# Mutating a minibinder against Ephrin-A1

Ephrin-A1 is a cell-surface ligand of the Eph receptor tyrosine kinases. The target here was its receptor-binding domain from Xenopus laevis, and the site was a stretch of β-strands with adjoining loops.

Target sequence: ERHIVFWNSSNYRFMQEDYTVQVQLNDYLDIVCPYYEEGSVAGHTVERYTLFLVDYEEYETCKPKSKDQVRWECNKPFAPHGPEKFCEKFQKFTPFTLGTEFREGRTYYYISKPIHYHGETCMRLRVHVSGRT

The starting design, a 75-residue minibinder: HLPSGVTFRIRIYYKGKEVARFESSDVEEVGYEVHYLLQALKQAIKKEGDEELKEIARRLLESYAEWMRAVREAQ

Predicted structure:
């Protein structure tokens, strides 16, 4: 199954205290970056983010401890082929031995930092991985 | 949603070990997996700079392109 999160400040779900996506093992999550048509917005309103996979402490404080936790960078808001999407697959074994292993019964945390200053609101997400239901 | 009738099937080996296996005839499902695998390969190539990873990415793209062509011709 595929889940979608629109990672932008107009998504009211980030105004809620504990925005959580429920996924099953081997589901996909698309995190959709901000996207604009050329000429549709003023340049200073354009949102760009670095996304981090973090622990609970970092989620609570909205401060990543290290740049090594960068998971994706949303920095092409006018791409001609549509919005950038980061695809995460919540599988126990990651390919190429370079990814994160996800386990059922656990919660994983994402936060963002603006690449250019355009707000101080913490945008953060919980993803809870369950077994098949 | 209707299956395409053409099966996409891959097994990927890296450093002699099977690191991915996937089979589906669902156009959307194949697209999701290929996108995910290419994304994972791009991140791994960035970290390792390994020529084997680059060749895997190229072959995956070629396999997907061939499959997409077969799907369009079957429709």
């Amino acid at each position: 199954e595929r889940h979608i999160v629109f990672w932008n400040s107009s998504n009211y779900r980030f105004m809620q205290e504990d925005y959580t996506v429920q996924v099953q093992l081997n589901d996909y999550l698309d995190i959709v970056c901000p996207y604009y048509e050329e000429g549709s917005v003023a340049g200073h309103t354009v949102e760009r983010y670095t996304l981090f996979l973090v622990d609970y402490e970092e989620y609570e404080t909205c401060k990543p401890k290290s740049k090594d936790q960068v998971r994706w960078e949303c920095n092409k808001p006018f791409a001609p082929h549509g919005p950038e999407k980061f695809c995460e697959k919540f599988q126990k074994f990651t390919p190429f031995t370079l990814g994160t292993e996800f386990r059922e019964g656990r919660t994983y945390y994402y936060i963002s930092k603006p690449i250019h200053y355009h707000g101080e609101t913490c945008m953060r997400l919980r993803v809870h991985v369950s077994g098949r239901t | 949603h209707l299956p395409s009738g053409v099966t996409f099937r891959i097994r990927i080996y890296y450093k002699g070990k099977e690191v991915a296996r996937f089979e589906s005839s669902d156009v959307e499902e194949v697209g999701y997996e290929v996108h995910y695998l290419l994304q994972a390969l791009k991140q791994a190539i960035k970290k390792e700079g390994d020529e084997e990873l680059k060749e895997i990415a190229r072959r995956l793209l070629e396999s997907y392109a061939e499959w997409m062509r077969a799907v369009r011709e079957a429709q």

The target's strands presented charged residues such as Arg2 and Lys89, along with Tyr28 and Cys87, while its loops supplied Gln91, Pro95, Phe96, Thr97 and Leu98. The binder faced them mainly with its first helix.

All structures and binding outcomes below came from computation, with nothing measured. Each trial mutated the template, meaning the best design so far, and was compared with it.

## Trial 1: Glu33Asp, Ala44Arg and Glu73Arg

With Glu33Asp, Ala44Arg and Glu73Arg together, the design was predicted to bind worse, and the template stood. In the first helix, Glu33 had made a hydrogen bond to target Tyr28 and a salt bridge to Lys89, while Ala44 lay against target Leu98. Glu73, in the second helix, had no steady partner. The mutant could not be placed reliably, and the three effects could not be separated.

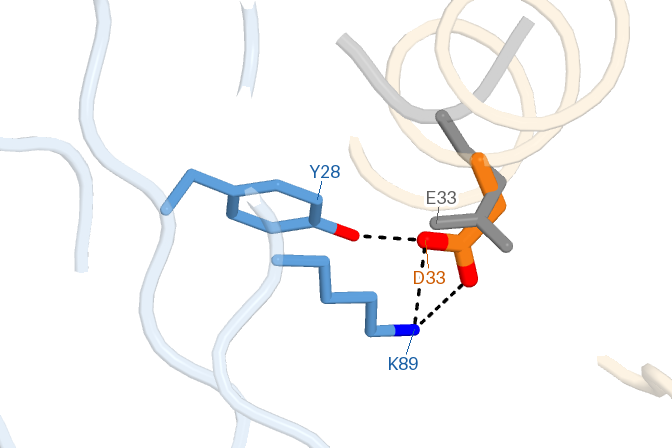
Glu33Asp, with the old side chain in gray, the new one in orange, and target Tyr28 and Lys89 in blue. Only one of the repeated predictions is pictured each time, with dashes for its possible hydrogen bonds; some don't hold up in repeat predictions, and the text doesn't count them.

## Trial 2: Tyr36Asp

Tyr36Asp was expected to hurt and was dropped. This first-helix tyrosine had covered target Cys87, Lys89 and Pro95 and hydrogen-bonded to Gln91. No dependable arrangement emerged with aspartate, whose short, charged side chain probably could not replace the ring's broad surface.

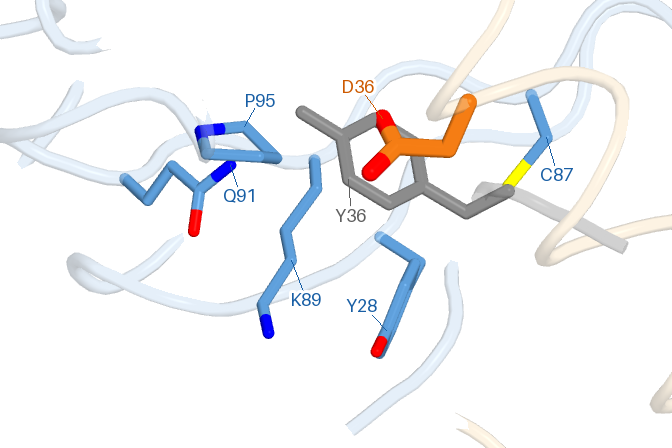
Tyr36Asp with target Tyr28, Cys87, Lys89, Gln91 and Pro95.

## Trial 3: Lys47Leu

Lys47Leu left predicted binding about the same and was not adopted. The first-helix lysine had rested on target Leu98, whereas leucine only grazed Thr97. New contacts elsewhere, from binder Tyr36 to target Glu88 and binder Glu48 to target Thr97, may have offset the loss.

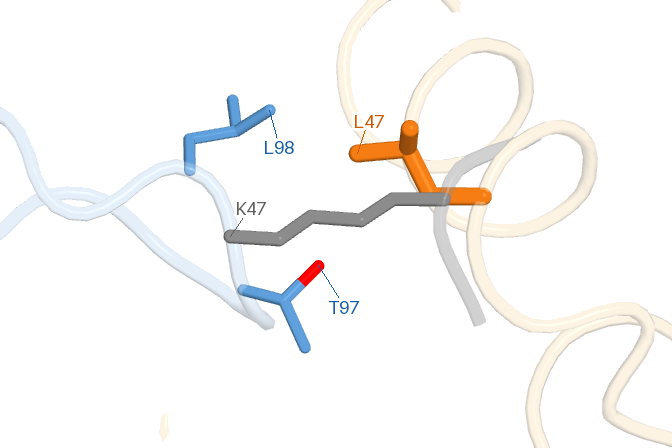
Lys47Leu with target Thr97 and Leu98.

## Trial 4: Glu33Leu

The modelled interface deteriorated with Glu33Leu, so glutamate stayed. Leucine can form neither the hydrogen bond to target Tyr28 nor the salt bridge to Lys89, and the mutant's position on the target was uncertain. As a lone mutation, it suggested that these polar links mattered.

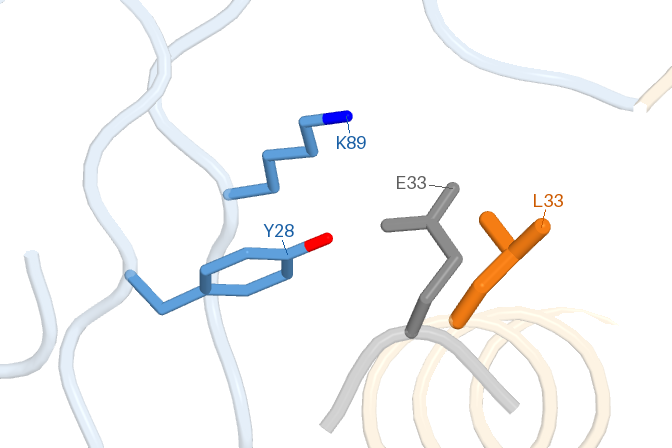
Glu33Leu with target Tyr28 and Lys89.

## Trial 5: Gln39Trp

The Gln39Trp mutant was predicted to bind worse and was set aside. From the first helix, glutamine had touched target Trp72, Phe86 and Cys87 and hydrogen-bonded to the Cys87 backbone. Such bonds need precise geometry, which a bulky, rigid tryptophan may have been unable to supply, though there was no trustworthy pose to confirm this.

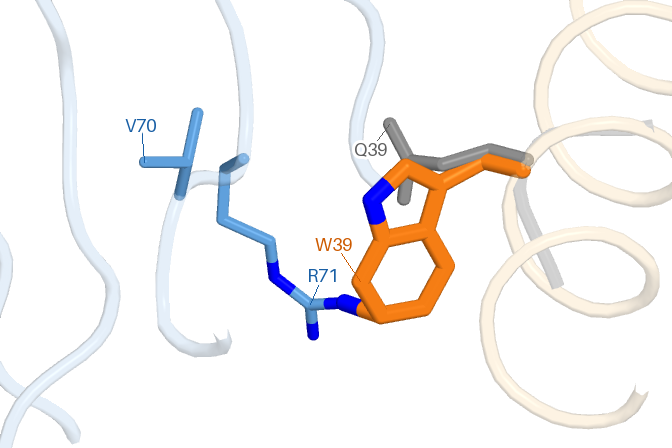
Gln39Trp with target Val70 and Arg71, the old binder overlaid on the new pose.

## Trial 6: Glu48Tyr

Glu48Tyr was expected to help slightly and entered the template. Glutamate at this first-helix position had made no lasting contact, while tyrosine brushed target Phe96, Thr97 and Leu98. A little extra coverage of this largely nonpolar loop would fit the small gain.

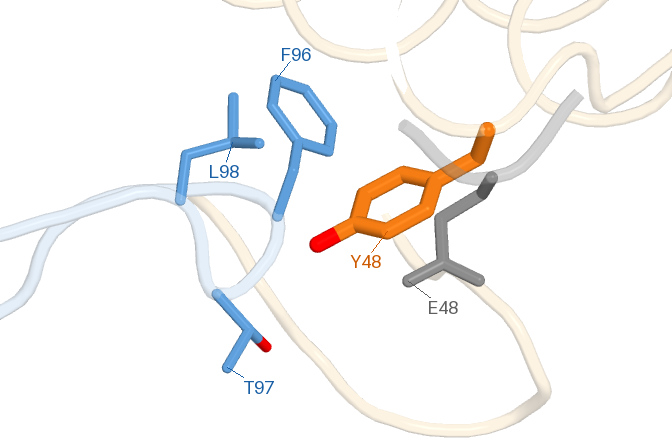
Glu48Tyr with target Phe96, Thr97 and Leu98.

## Trial 7: Ala44Arg

On its own, Ala44Arg made the modelled interface deteriorate, and alanine was retained. Arginine reached target Phe96 as well as Leu98, but binder Gln43 lost its hydrogen bond to the backbone of target Arg71, and binder Glu29 came near the like-charged target Glu1. Fitting a long, charged side chain against a hydrophobic loop may have shifted the helix.

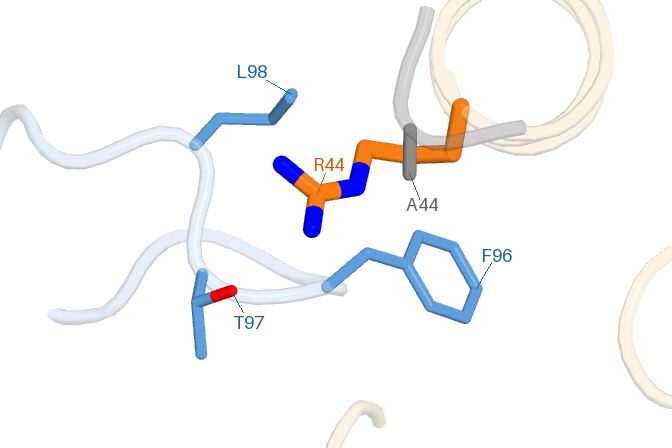
Ala44Arg with target Phe96, Thr97 and Leu98.

## Trial 8: Tyr32Ala, Tyr36Trp and Ala40Gln

A design combining Tyr32Ala, Tyr36Trp and Ala40Gln, all in the first helix, was predicted to bind slightly better and became the template. Ala32 still met target Arg2 and Tyr28. Trp36 kept the tyrosine's packing partners, added target Glu88, and lay against Gln91 instead of hydrogen-bonding to it. Gln40 extended alanine's contact with target Phe96 to Pro95 and Leu98. Broader packing plausibly outweighed the lost hydrogen bonds, including that of binder Gln43, but no single mutation could be credited.

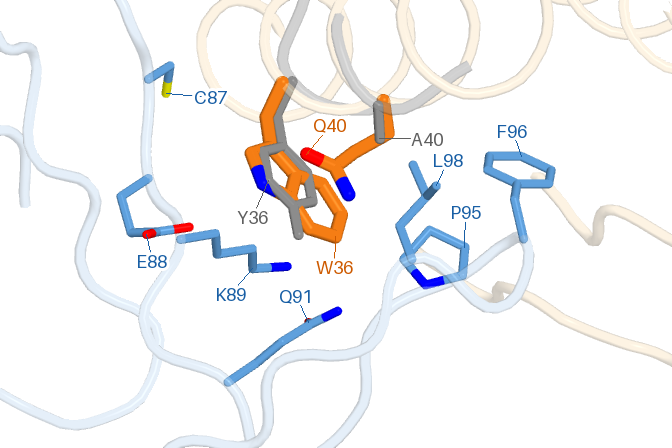
Tyr36Trp and Ala40Gln with target Cys87, Glu88, Lys89, Gln91, Pro95, Phe96 and Leu98.

## Trial 9: Ala32Val

Ala32Val probably hurt predicted binding and was not kept. Valine touched target Arg2 and Tyr28 just as alanine had, and binder Gln43 regained its bond to the backbone of target Arg71, so the contacts did not explain the result. Valine's branched shape generally suits helices less well, which may have contributed.

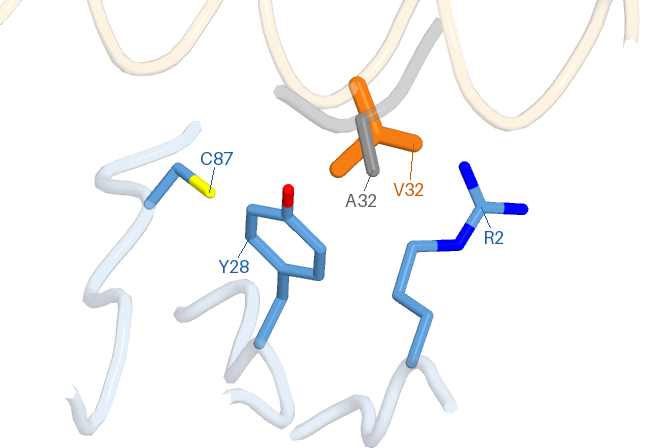
Ala32Val with target Arg2, Tyr28 and Cys87.

## Trial 10: Gly31Glu

With Gly31Glu the modelled interface improved, and the mutation was carried forward. Glycine had offered no steady contact from this first-helix position, whereas glutamate formed a salt bridge with target Arg2. The charge pairing was the likely benefit, although replacing flexible glycine can also steady a helix.

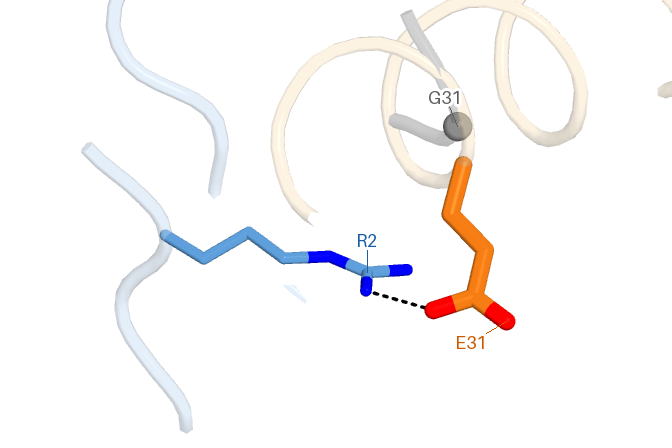
Gly31Glu with target Arg2.

## Trial 11: Glu28Asp, Ala32Asp and Trp36Asp

Together, Glu28Asp, Ala32Asp and Trp36Asp were expected to hurt greatly, and none was kept. In the template's first helix, Glu28 had formed a salt bridge with target Arg2, Ala32 had sat against Arg2 and Tyr28, and Trp36 had spanned the target's strands and loop. The mutant found no convincing pose. Losing the ring was a plausible cause, given Tyr36Asp, but the other mutations may have contributed.

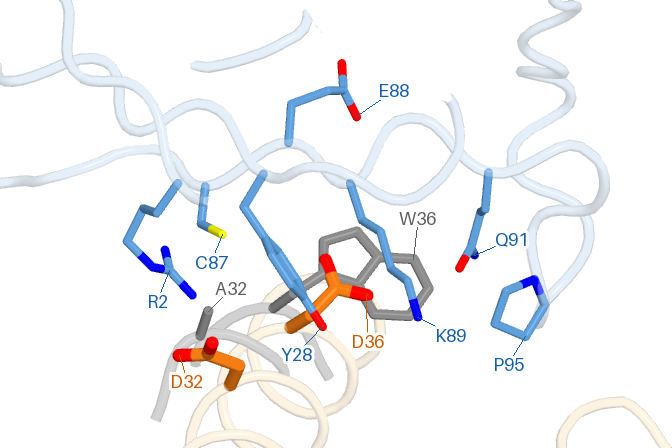
Trp36Asp and Ala32Asp with target Arg2, Tyr28, Cys87, Glu88, Lys89, Gln91 and Pro95.

## Trial 12: Glu33Val, Gln43Phe and Ile56Val

The design bearing Glu33Val, Gln43Phe and Ile56Val was predicted to bind far worse and was discarded. Gln43 in the first helix had only skimmed target Arg71, Trp72, Phe86 and Leu98, and Ile56 in the second had just reached target Phe96. Removal of Glu33's links to target Tyr28 and Lys89 was thus the leading suspect, but this trial neither isolated it nor gave a reliable complex.

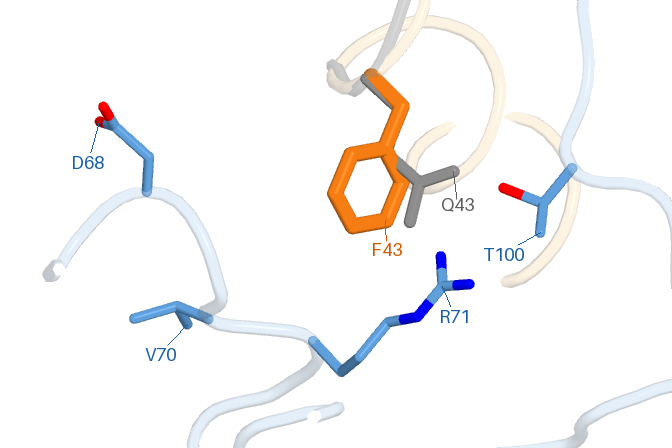
Gln43Phe with target Asp68, Val70, Arg71 and Thr100, the old binder overlaid on the new pose.

## Trial 13: Ile12Ala

Ile12Ala made little difference to predicted binding, so the template was unchanged. Shortening this first-strand residue removed its contact with target Phe96. Other contacts rearranged: binder Glu28 lost its salt bridge, while binder His35 and Tyr48 gained hydrogen bonds to the target backbone at Lys85 and Phe96, respectively. The gains and losses may have balanced.

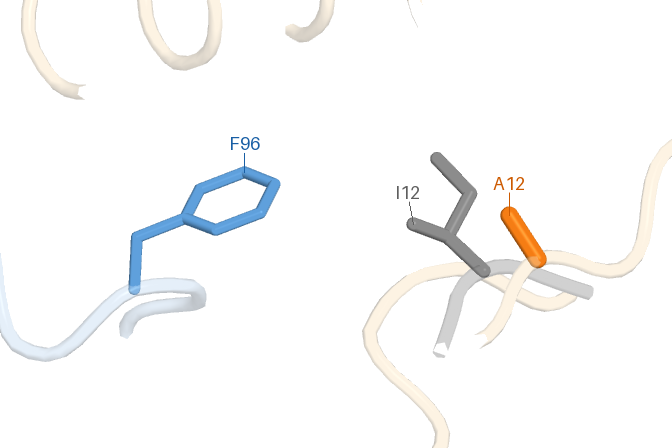
Ile12Ala with target Phe96.

## Trial 14: His35Leu

His35Leu was expected to hurt and went no further. The first-helix histidine had lain against target Lys85 and Cys87, but leucine reached only Cys87. Farther along, binder Gln40 and Ala44 lost contact with target Leu98, and Tyr48 lost its bond to the backbone of target Thr97. Histidine may therefore have helped seat the whole helix.

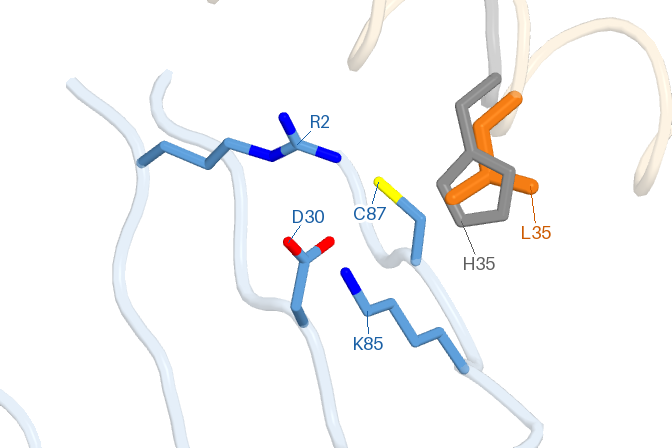
His35Leu with target Arg2, Asp30, Lys85 and Cys87.

## Trial 15: Glu33Ser

The modelled interface deteriorated sharply with Glu33Ser, which was rejected. Serine scarcely reached target Tyr28 and kept neither the hydrogen bond to it nor the salt bridge to Lys89. Binder Glu28 also lost its pairing with target Arg2. Taken with Glu33Leu, this suggested that position 33 needed glutamate's combination of reach and charge, and that polarity alone was insufficient.

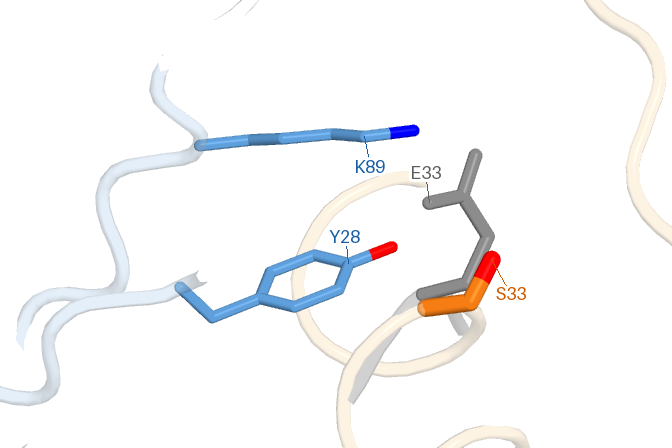
Glu33Ser with target Tyr28 and Lys89.

## Trial 16: Glu31Tyr

After Glu31Tyr the design was predicted to bind worse, and glutamate remained. Tyrosine made only glancing contact with target Arg2 in place of the salt bridge, and binder Glu28 and Ala32 lost their hold on that arginine too. This supported charge pairing as the reason glutamate had outperformed glycine.

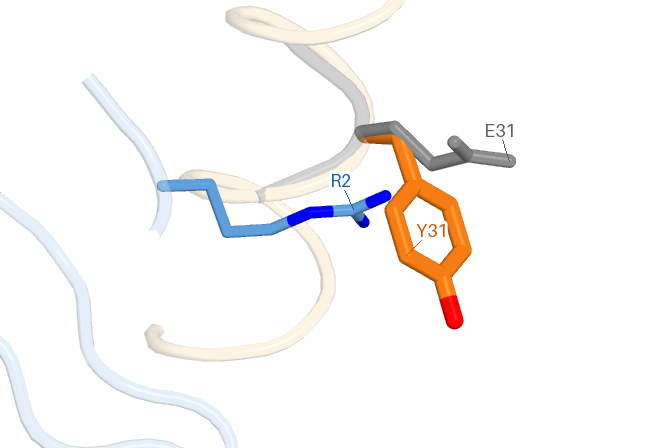
Glu31Tyr with target Arg2.

## Trial 17: Val19Leu

Val19Leu was expected to hurt, and the template kept valine. From the second strand, valine had touched target Pro95 and Phe96. Leucine retained only Phe96, and binder Ile12 and Tyr14 both lost contact with that ring. One extra carbon and a different branch point apparently disturbed a closely fitted cluster.

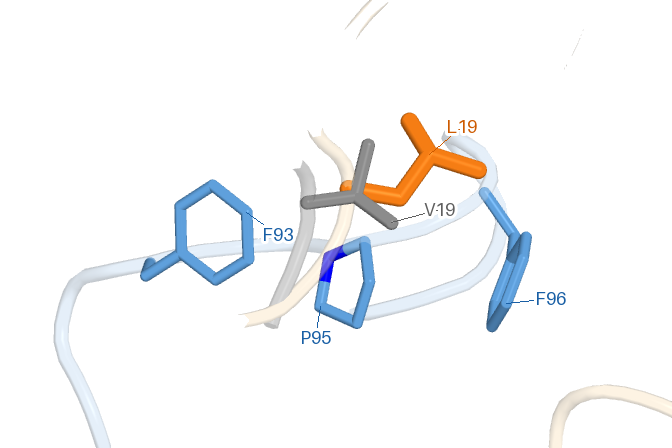
Val19Leu with target Phe93, Pro95 and Phe96.

## Trial 18: Trp36Leu

The Trp36Leu mutant was predicted to bind far worse and was not retained. Leucine still met target Tyr28, Cys87 and Lys89, but not Glu88, Gln91 or Pro95. The salt bridges from binder Glu28 and Glu31 to target Arg2 also disappeared, and new hydrogen bonds from binder Gln40 and Gln43 did not compensate. The position seemed to need aromatic breadth beyond simple hydrophobicity.

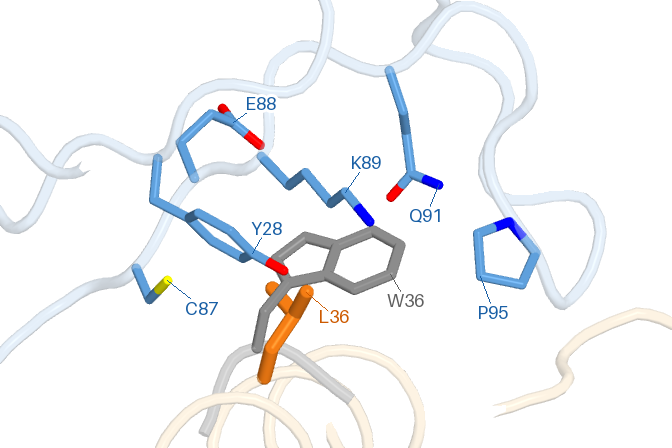
Trp36Leu with target Tyr28, Cys87, Glu88, Lys89, Gln91 and Pro95.

## Trial 19: Ala32Phe

Ala32Phe caused the modelled interface to deteriorate severely, so alanine stayed. Phenylalanine still touched target Arg2 and Tyr28, but binder Glu28 and Glu31 lost their salt bridges, and binder Lys42 approached the like-charged target Lys76. Size alone was an incomplete explanation, since earlier templates had tyrosine here. A ring may have become hard to accommodate once Trp36 and Glu31 were present.

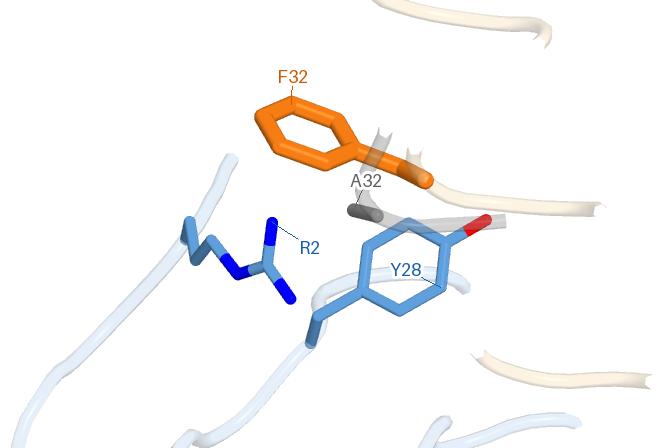
Ala32Phe with target Arg2 and Tyr28.

## The final design

The best design was the template established in trial 10, carrying Gly31Glu, Tyr32Ala, Tyr36Trp, Ala40Gln and Glu48Tyr. It was predicted to bind far better than the start, with moderate confidence in its modelled interface.

Final sequence: HLPSGVTFRIRIYYKGKEVARFESSDVEEVEAEVHWLLQQLKQAIKKYGDEELKEIARRLLESYAEWMRAVREAQ

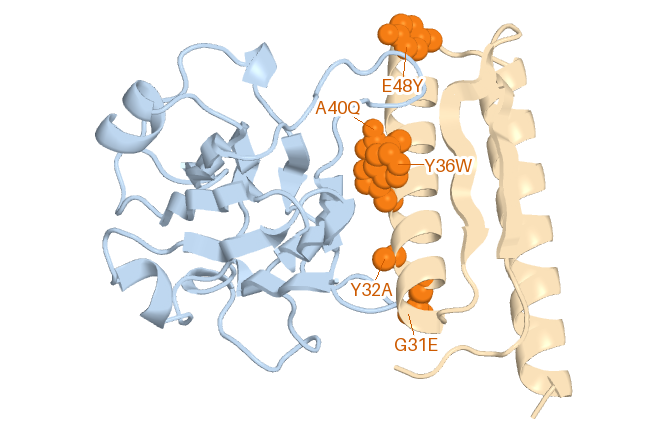
The whole final complex, with the target in pale blue, the binder in pale orange and side chains that differ from the start as orange spheres.

## What this target wants from a binder

The predictions favored a helix centered on a broad aromatic residue at position 36, tryptophan in the best design, reaching from target Tyr28 and Cys87 to Pro95. They also favored glutamates facing the target's positive charges: Glu33 paired with Lys89 and hydrogen-bonded to Tyr28, while Glu31 joined binder Glu28 at Arg2. Among these neighbors, a small alanine suited position 32. Binder His35 and Gln39 supplied polar side chains that fitted the target strand from Lys85 to Cys87.

At the target's Pro95 to Leu98 loop, the favored design offered close packing from Tyr14, Val19, Gln40, Leu41, Ala44 and Leu53, with Tyr48 hydrogen-bonding to target Thr97. Binder positions 12 and 47 each tolerated the one mutation tried.

The predictions argued against replacing Glu31 or Glu33 with uncharged residues, removing the ring at position 36, making positions 35 or 39 hydrophobic, and enlarging the residues at 19, 44 or, in the final setting, 32.